Designing a minibinder against a PadR-family regulator

A tryptophan juts from a strand of the target, a transcription regulator PadR N-terminal domain-containing protein. Around it, tyrosines, basic side chains and a proline-bearing loop form the site faced by an 81-residue helical minibinder.

Target sequence: MSTDDTTAGHLQELRRGTVVLGCLVRLREPDYGYALLESLNELGITVDANTLYPLLRRLEKQGLLTSEWNTDEARPRKFYRTSPAGEQLAGVLTADWKNIDRALTRLTSGDDR

Starting binder sequence: SVEENLQQALDLALKYLAMNPEAAKASAPLLEQLKATTDKKEKGKILRRIFSIIVKLVPYEDITAQDFYLMDGIFLALLNQ

Predicted complex (target, then binder):
């Protein structure tokens, strides 16, 4: 097994959950799924379509995103927007991310407690 | 290629038209027009119209997430030819 495969797997595990926060923050400005996919990957939140598109459906079903069809063009597209509940969750996730960062920094600095 | 994109688009459209009689009825004239059309750019326009019918008439829950992603990509590819 190459070290690239092992490293990629552990990076995926480390990054798990960041995609939800990324979606909720990024969709404060409404966008369609393809544009969101590109935006997250450009920011370094690595995600593929097979992960992102089912996640968008799940977040909408949970009421954390809303959506609408742009049907005024020959290119109908579904736009997503973070709901008020989604914004509240983004706040909770952001705070927890900061706590995790703080904890890991203490560990790497050799904190004795 | 353009031909592969057009074939993928047609296969995907036929899948959802087989599932929804209302969409199939609404799309029937466009499918006949598609058979009579040889120009690839015009075929793309006809297919986009069929997909517009599909997204309006097929419930979103009946379209798989993977197929919805493919629809997004197909729309971009067909618009750019």
């Amino acid at each position: 097994m190459s070290t690239d495969d092992t490293t990629a797997g552990h990076l995926q595990e480390l990054r798990r959950g960041t995609v939800v926060l990324g979606c909720l923050v990024r969709l404060r400005e409404p966008d369609y799924g393809y544009a969101l996919l590109e935006s997250l990957n450009e920011l370094g939140i690595t995600v593929d379509a097979n992960t992102l598109y089912p996640l968008l459906r799940r977040l909408e079903k949970q009421g954390l995103l809303t959506s609408e069809w742009n049907t005024d063009e020959a290119r109908p597209r579904k736009f997503y927007r973070t709901s008020p509940a989604g914004e509240q969750l983004a706040g909770v996730l952001t705070a927890d991310w900061k706590n995790i960062d703080r904890a890991l920094t203490r560990l790497t600095s050799g904190d004795d407690r | 290629s353009v031909e592969e994109n057009l074939q993928q688009a047609l296969d995907l459209a036929l899948k959802y038209l087989a599932m929804n009689p209302e969409a199939a009825k609404a799309s029937a004239p466009l499918l006949e027009q598609l058979k009579a059309t040889t120009d690839k750019k015009e075929k793309g326009k006809i297919l986009r119209r069929i997909f517009s019918i599909i997204v309006k008439l097929v419930p979103y829950e009946d379209i798989t997430a993977q197929d919805f992603y493919l629809m997004d990509g197909i729309f971009l590819a067909l618009l750019n030819q």

All structures and binding outcomes here are predictions, with no measurements behind them. Mutations are always in the binder, and each mutant is built from and compared with the template, the best design so far.

What does Gly73Lys, in binder helix 4, do?

Result: a large predicted gain, and this mutant becomes the template. Glycine has no steady target contact, whereas lysine lies against target Tyr34. Binder Tyr69 also reaches that ring, and binder Arg48 meets target Ala74 and Arg75, though helix 4 loses some contact with that loop. Lysine's long chain may both cover the ring and steady the helix.

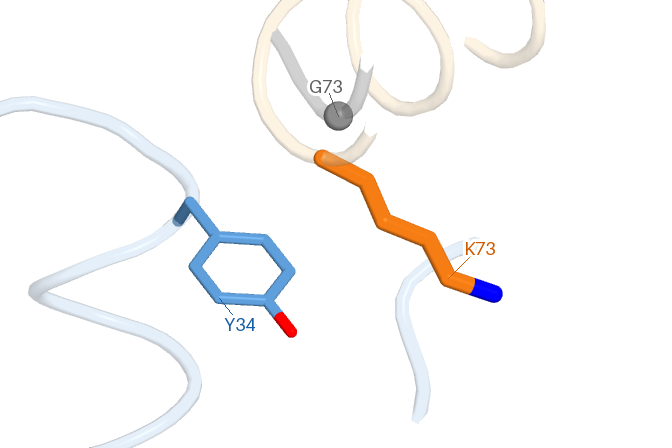
Gly73Lys beside target Tyr34, with the old side chain gray, the new one orange and target residues blue. In every panel, a dashed line is a polar contact in that particular model; the text goes by what most predictions agree on, which may be fewer bonds.

How does Tyr69Phe, a turn earlier in helix 4, fare?

Result: predicted affinity is lower. Phenylalanine keeps tyrosine's contacts with target Tyr34, Ala49 and Tyr53 but no longer reaches Leu37. The hydroxyl probably helps fill this patch, and binder Tyr69 stays.

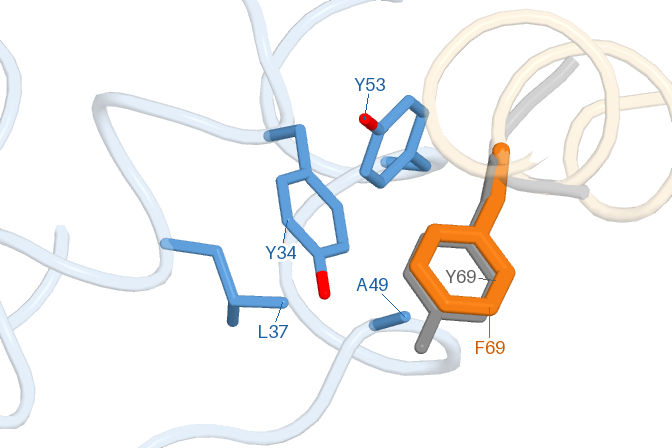
Tyr69Phe with target Tyr34, Leu37, Ala49 and Tyr53.

What follows from Met71Glu in the same helix?

Result: a large predicted loss. Methionine only grazes target Pro76, yet the mutant cannot be placed reliably on the target. So light a contact hardly explains this; a charge may be costly in greasy surroundings.

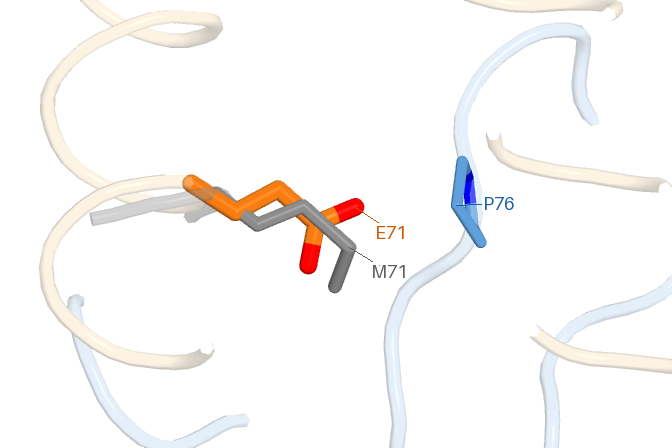
Met71Glu, overlaid on the template's pose, near target Pro76.

What about Ala65Leu, at the start of helix 4?

Result: predicted binding is sharply reduced. Alanine nestles against target Tyr53, Pro54 and Arg57, and with leucine no dependable arrangement emerges. There is probably too little room for the larger side chain.

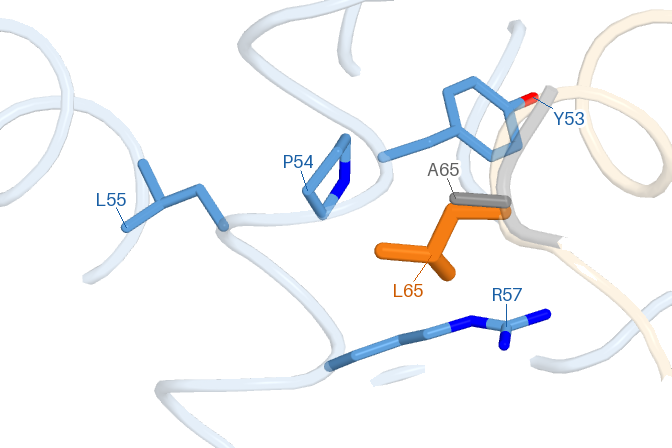
Ala65Leu, overlaid on the template's pose, with target Tyr53, Pro54, Leu55 and Arg57.

How do Ser52Leu/Phe68Glu, in helices 3 and 4, act together?

Result: predicted binding is improved, and both mutations enter the template. Serine merely brushes target Pro76, while leucine rests on it and on target Thr71. Phenylalanine lies against target Tyr53, Trp69 and Lys78; glutamate keeps the Tyr53 contact, forms a salt bridge with Arg57 and hydrogen-bonds to Tyr80. Either the added packing or the polar pairing could be responsible.

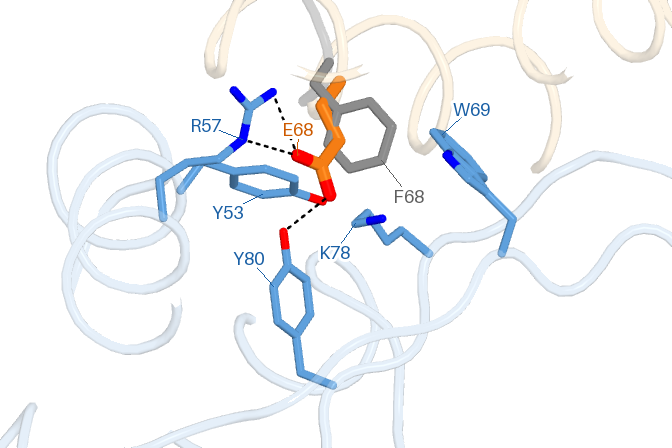
Phe68Glu among target Tyr53, Arg57, Trp69, Lys78 and Tyr80.

What happens with Tyr60Asp, in the loop between those helices?

Result: predicted affinity is higher, so Asp60 joins the template. Tyrosine leans on target Arg57, Trp69 and Lys78. Aspartate instead hydrogen-bonds to Trp69 and forms a salt bridge with Lys78, which apparently outweighs the nearby like charge of target Glu60.

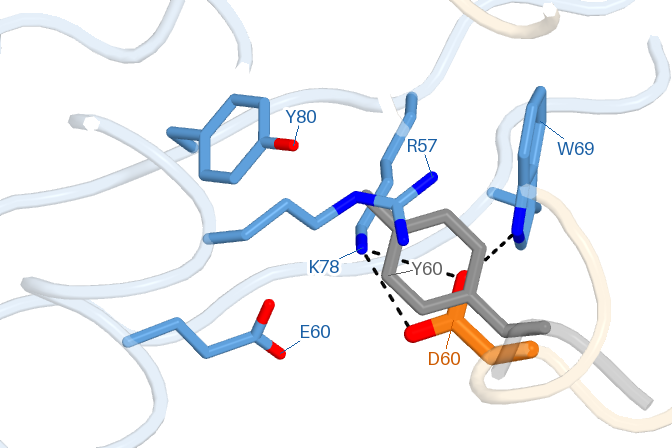
Tyr60Asp with target Arg57, Glu60, Trp69 and Lys78.

What does Lys73Asp do in helix 4?

Result: a large predicted loss. Aspartate still touches target Tyr34 and even hydrogen-bonds to it. However, binder Asp72 loses its contact with target Tyr32 and its bond to the Tyr34 backbone. A second acid may unsettle its neighbour.

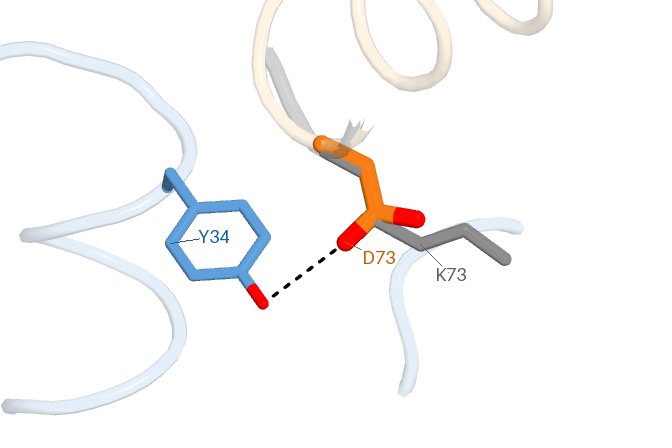
Lys73Asp beside target Tyr34.

How does Val55Arg, in helix 3, compare?

Result: predicted affinity is much lower. Valine sits against target Trp69 and Pro76; arginine keeps Trp69 but trades Pro76 for Arg77. Binder Arg48 also loses contacts with the target loop. A long, positive side chain seems ill suited to this compact spot flanked by basic residues.

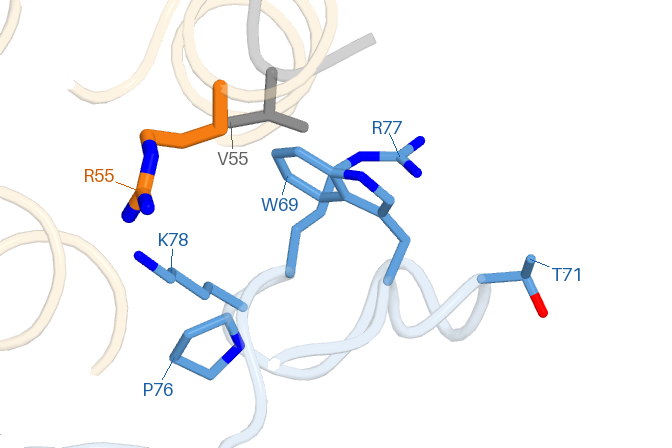
Val55Arg with target Trp69, Pro76 and Arg77.

What is the effect of Phe75Ile, late in helix 4?

Result: predicted binding is essentially unchanged, and the template keeps phenylalanine. Both side chains contact target Arg75, and isoleucine adds Pro76. Losses elsewhere, including binder Met71's contact with that proline, may offset the addition.

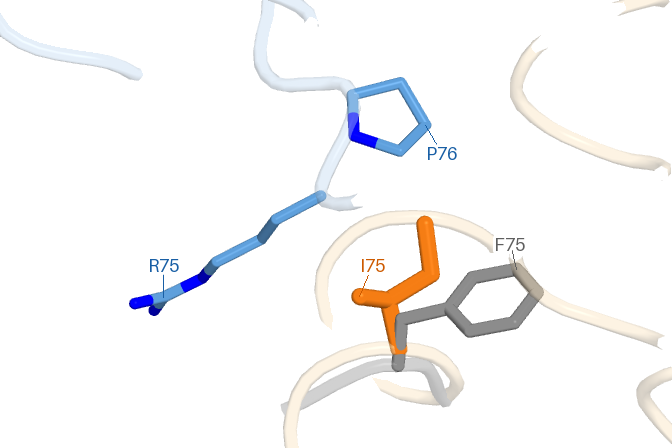
Phe75Ile against target Arg75 and Pro76.

What comes of Val55Asn in helix 3?

Result: predicted binding is greatly reduced. Asparagine touches target Trp69 but not Pro76, binder Asp60 loses its bond to that tryptophan, and binder Arg48 loosens from the target loop. Taken with the arginine mutant, this suggests that the position needs a nonpolar group spanning both rings.

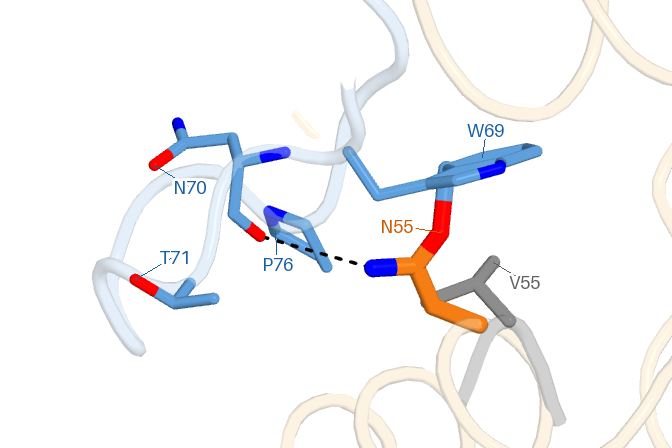
Val55Asn with target Trp69, Asn70, Thr71 and Pro76.

How does the helix 4 pair Glu68Tyr/Leu76Asp fare?

Result: a large predicted loss. Tyrosine lies against target Tyr53, Arg57 and Trp69 but gives up glutamate's salt bridge to Arg57 and bond to Tyr80. Aspartate keeps leucine's contact with target Tyr34, adding a hydrogen bond to Tyr32 and a salt bridge to Arg77. These links seem not to compensate, though the loss cannot be assigned to either mutation alone.

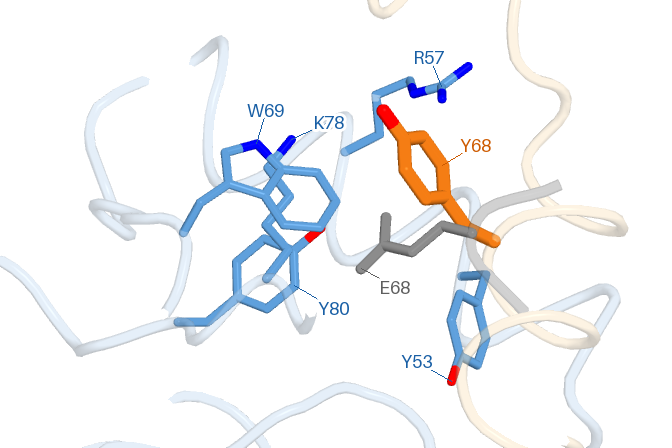
Glu68Tyr among target Tyr53, Arg57, Trp69 and Tyr80.

What about Arg48Lys/Asp72Glu, in helices 3 and 4?

Result: predicted affinity is lower. Lysine keeps arginine's bond to the backbone of target Ala74 but not that of Glu73. Glutamate keeps aspartate's bonds to target Tyr53 and the Tyr34 backbone, yet no longer packs against Tyr32 or Tyr53. Both charges are preserved, so shape probably matters at one or both positions.

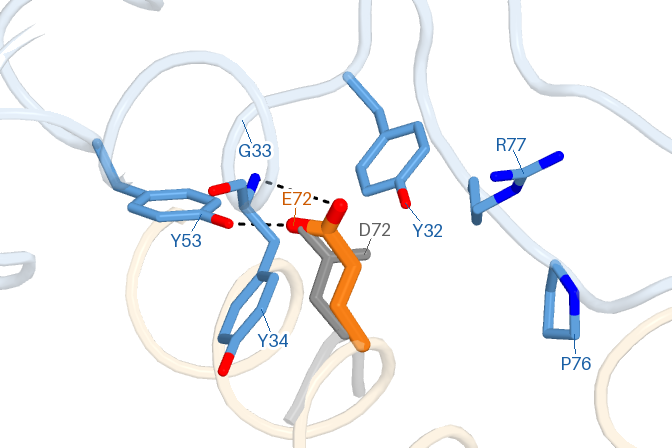
Asp72Glu with target Tyr32, Tyr34 and Tyr53.

What does Glu68Gln do on its own?

Result: predicted binding is reduced. Glutamine still touches target Tyr53 and Arg57, but the salt bridge to Arg57 and the hydrogen bond to Tyr80 disappear. Since size hardly changes, the negative charge appears to be what counts.

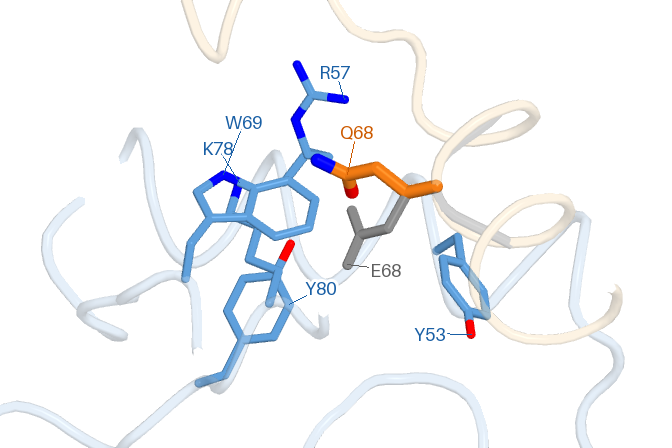
Glu68Gln with target Tyr53, Arg57 and Tyr80.

What happens with Ile63Asn/Asp72Glu, in the binder's loop and helix 4?

Result: predicted affinity is far lower. In the template, isoleucine touches target Trp69 and bonds through its backbone to target Arg57, while aspartate sits among the target's tyrosines. The mutant has no trustworthy placement. Asp72Glu still allowed one when paired with Arg48Lys, which casts suspicion on Ile63Asn without isolating it.

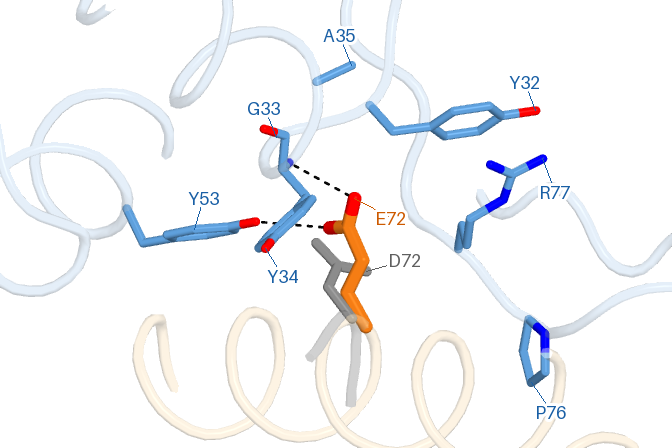
Asp72Glu near target Tyr32, Gly33, Tyr34 and Tyr53.

How does Leu52Ile/Glu68Tyr, across helices 3 and 4, compare?

Result: a predicted loss. Isoleucine meets target Thr71 and Pro76 as leucine does, although binder Val55 slips off that proline. Tyrosine again forfeits the polar links to target Arg57 and Tyr80. That fits the glutamine result, but isoleucine may also contribute.

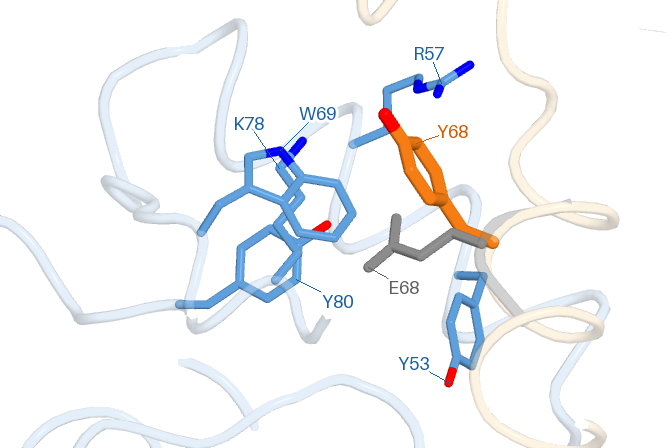
Glu68Tyr with target Tyr53, Arg57, Trp69 and Tyr80.

What is the effect of Asp72Trp, midway along helix 4?

Result: predicted binding is severely reduced. Aspartate fits among target Tyr32, Tyr34 and Tyr53, bonding to the Tyr34 backbone and to Tyr53. With tryptophan, the binder's position becomes uncertain. The bulky ring probably neither fits nor replaces those bonds.

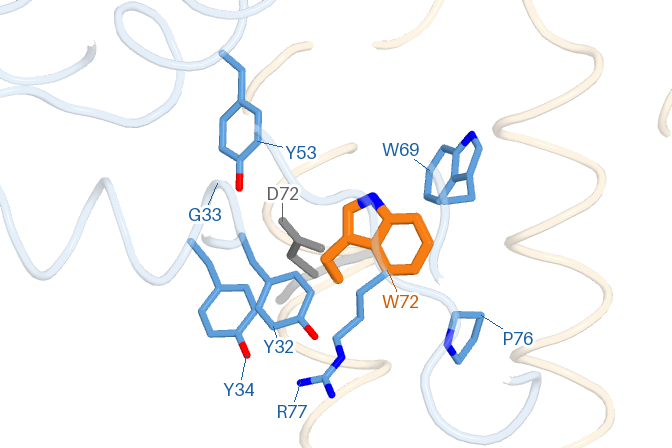
Asp72Trp among target Tyr32, Tyr34 and Tyr53.

What does Leu76Gln, a turn further along, do?

Result: predicted affinity is about the same, and leucine stays. Glutamine retains the contact with target Tyr34 and adds hydrogen bonds to target Tyr32 and Arg75. These may only repay the cost of drawing polar groups out of water.

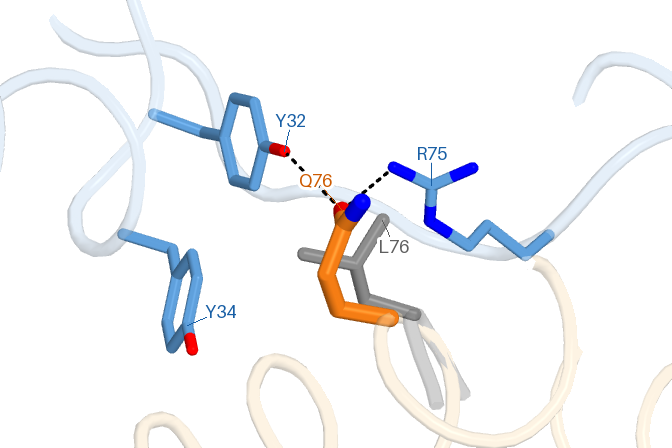
Leu76Gln with target Tyr32, Tyr34 and Arg75.

The best design overall is Ser52Leu/Tyr60Asp/Phe68Glu/Gly73Lys, with a confidently modelled interface and a large predicted gain over the start.

Its sequence: SVEENLQQALDLALKYLAMNPEAAKASAPLLEQLKATTDKKEKGKILRRIFLIIVKLVPDEDITAQDEYLMDKIFLALLNQ

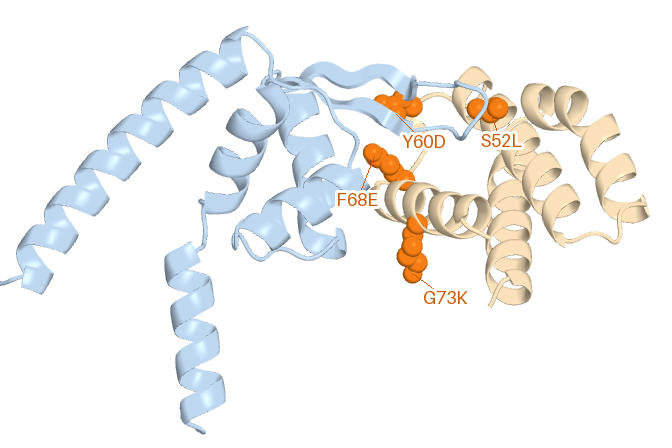
The final complex, with the target pale blue, the binder pale orange and side chains that differ from the start as orange spheres.

What does this target want from a binder? The predictions favor precisely placed acids: binder Asp60 at target Trp69 and Lys78, binder Glu68 at target Arg57 and Tyr80, and binder Asp72 at target Tyr53 and the Tyr34 backbone. Around these they favor nonpolar binder residues over target Trp69 and Pro76, namely Val55, Met71 and probably Leu52 and Ile63. A small Ala65 suits the surface of target Tyr53 and Pro54, binder Tyr69 and Lys73 cover target Tyr34, and binder Arg48 reaches the target loop's backbone. Binder position 75 tolerates isoleucine, and 76 tolerates glutamine.

The predictions disfavor bulk at binder positions 65 and 72, polar or charged side chains at 55, acids at 71 and 73, and removal of the charge at 68 or the hydroxyl at 69.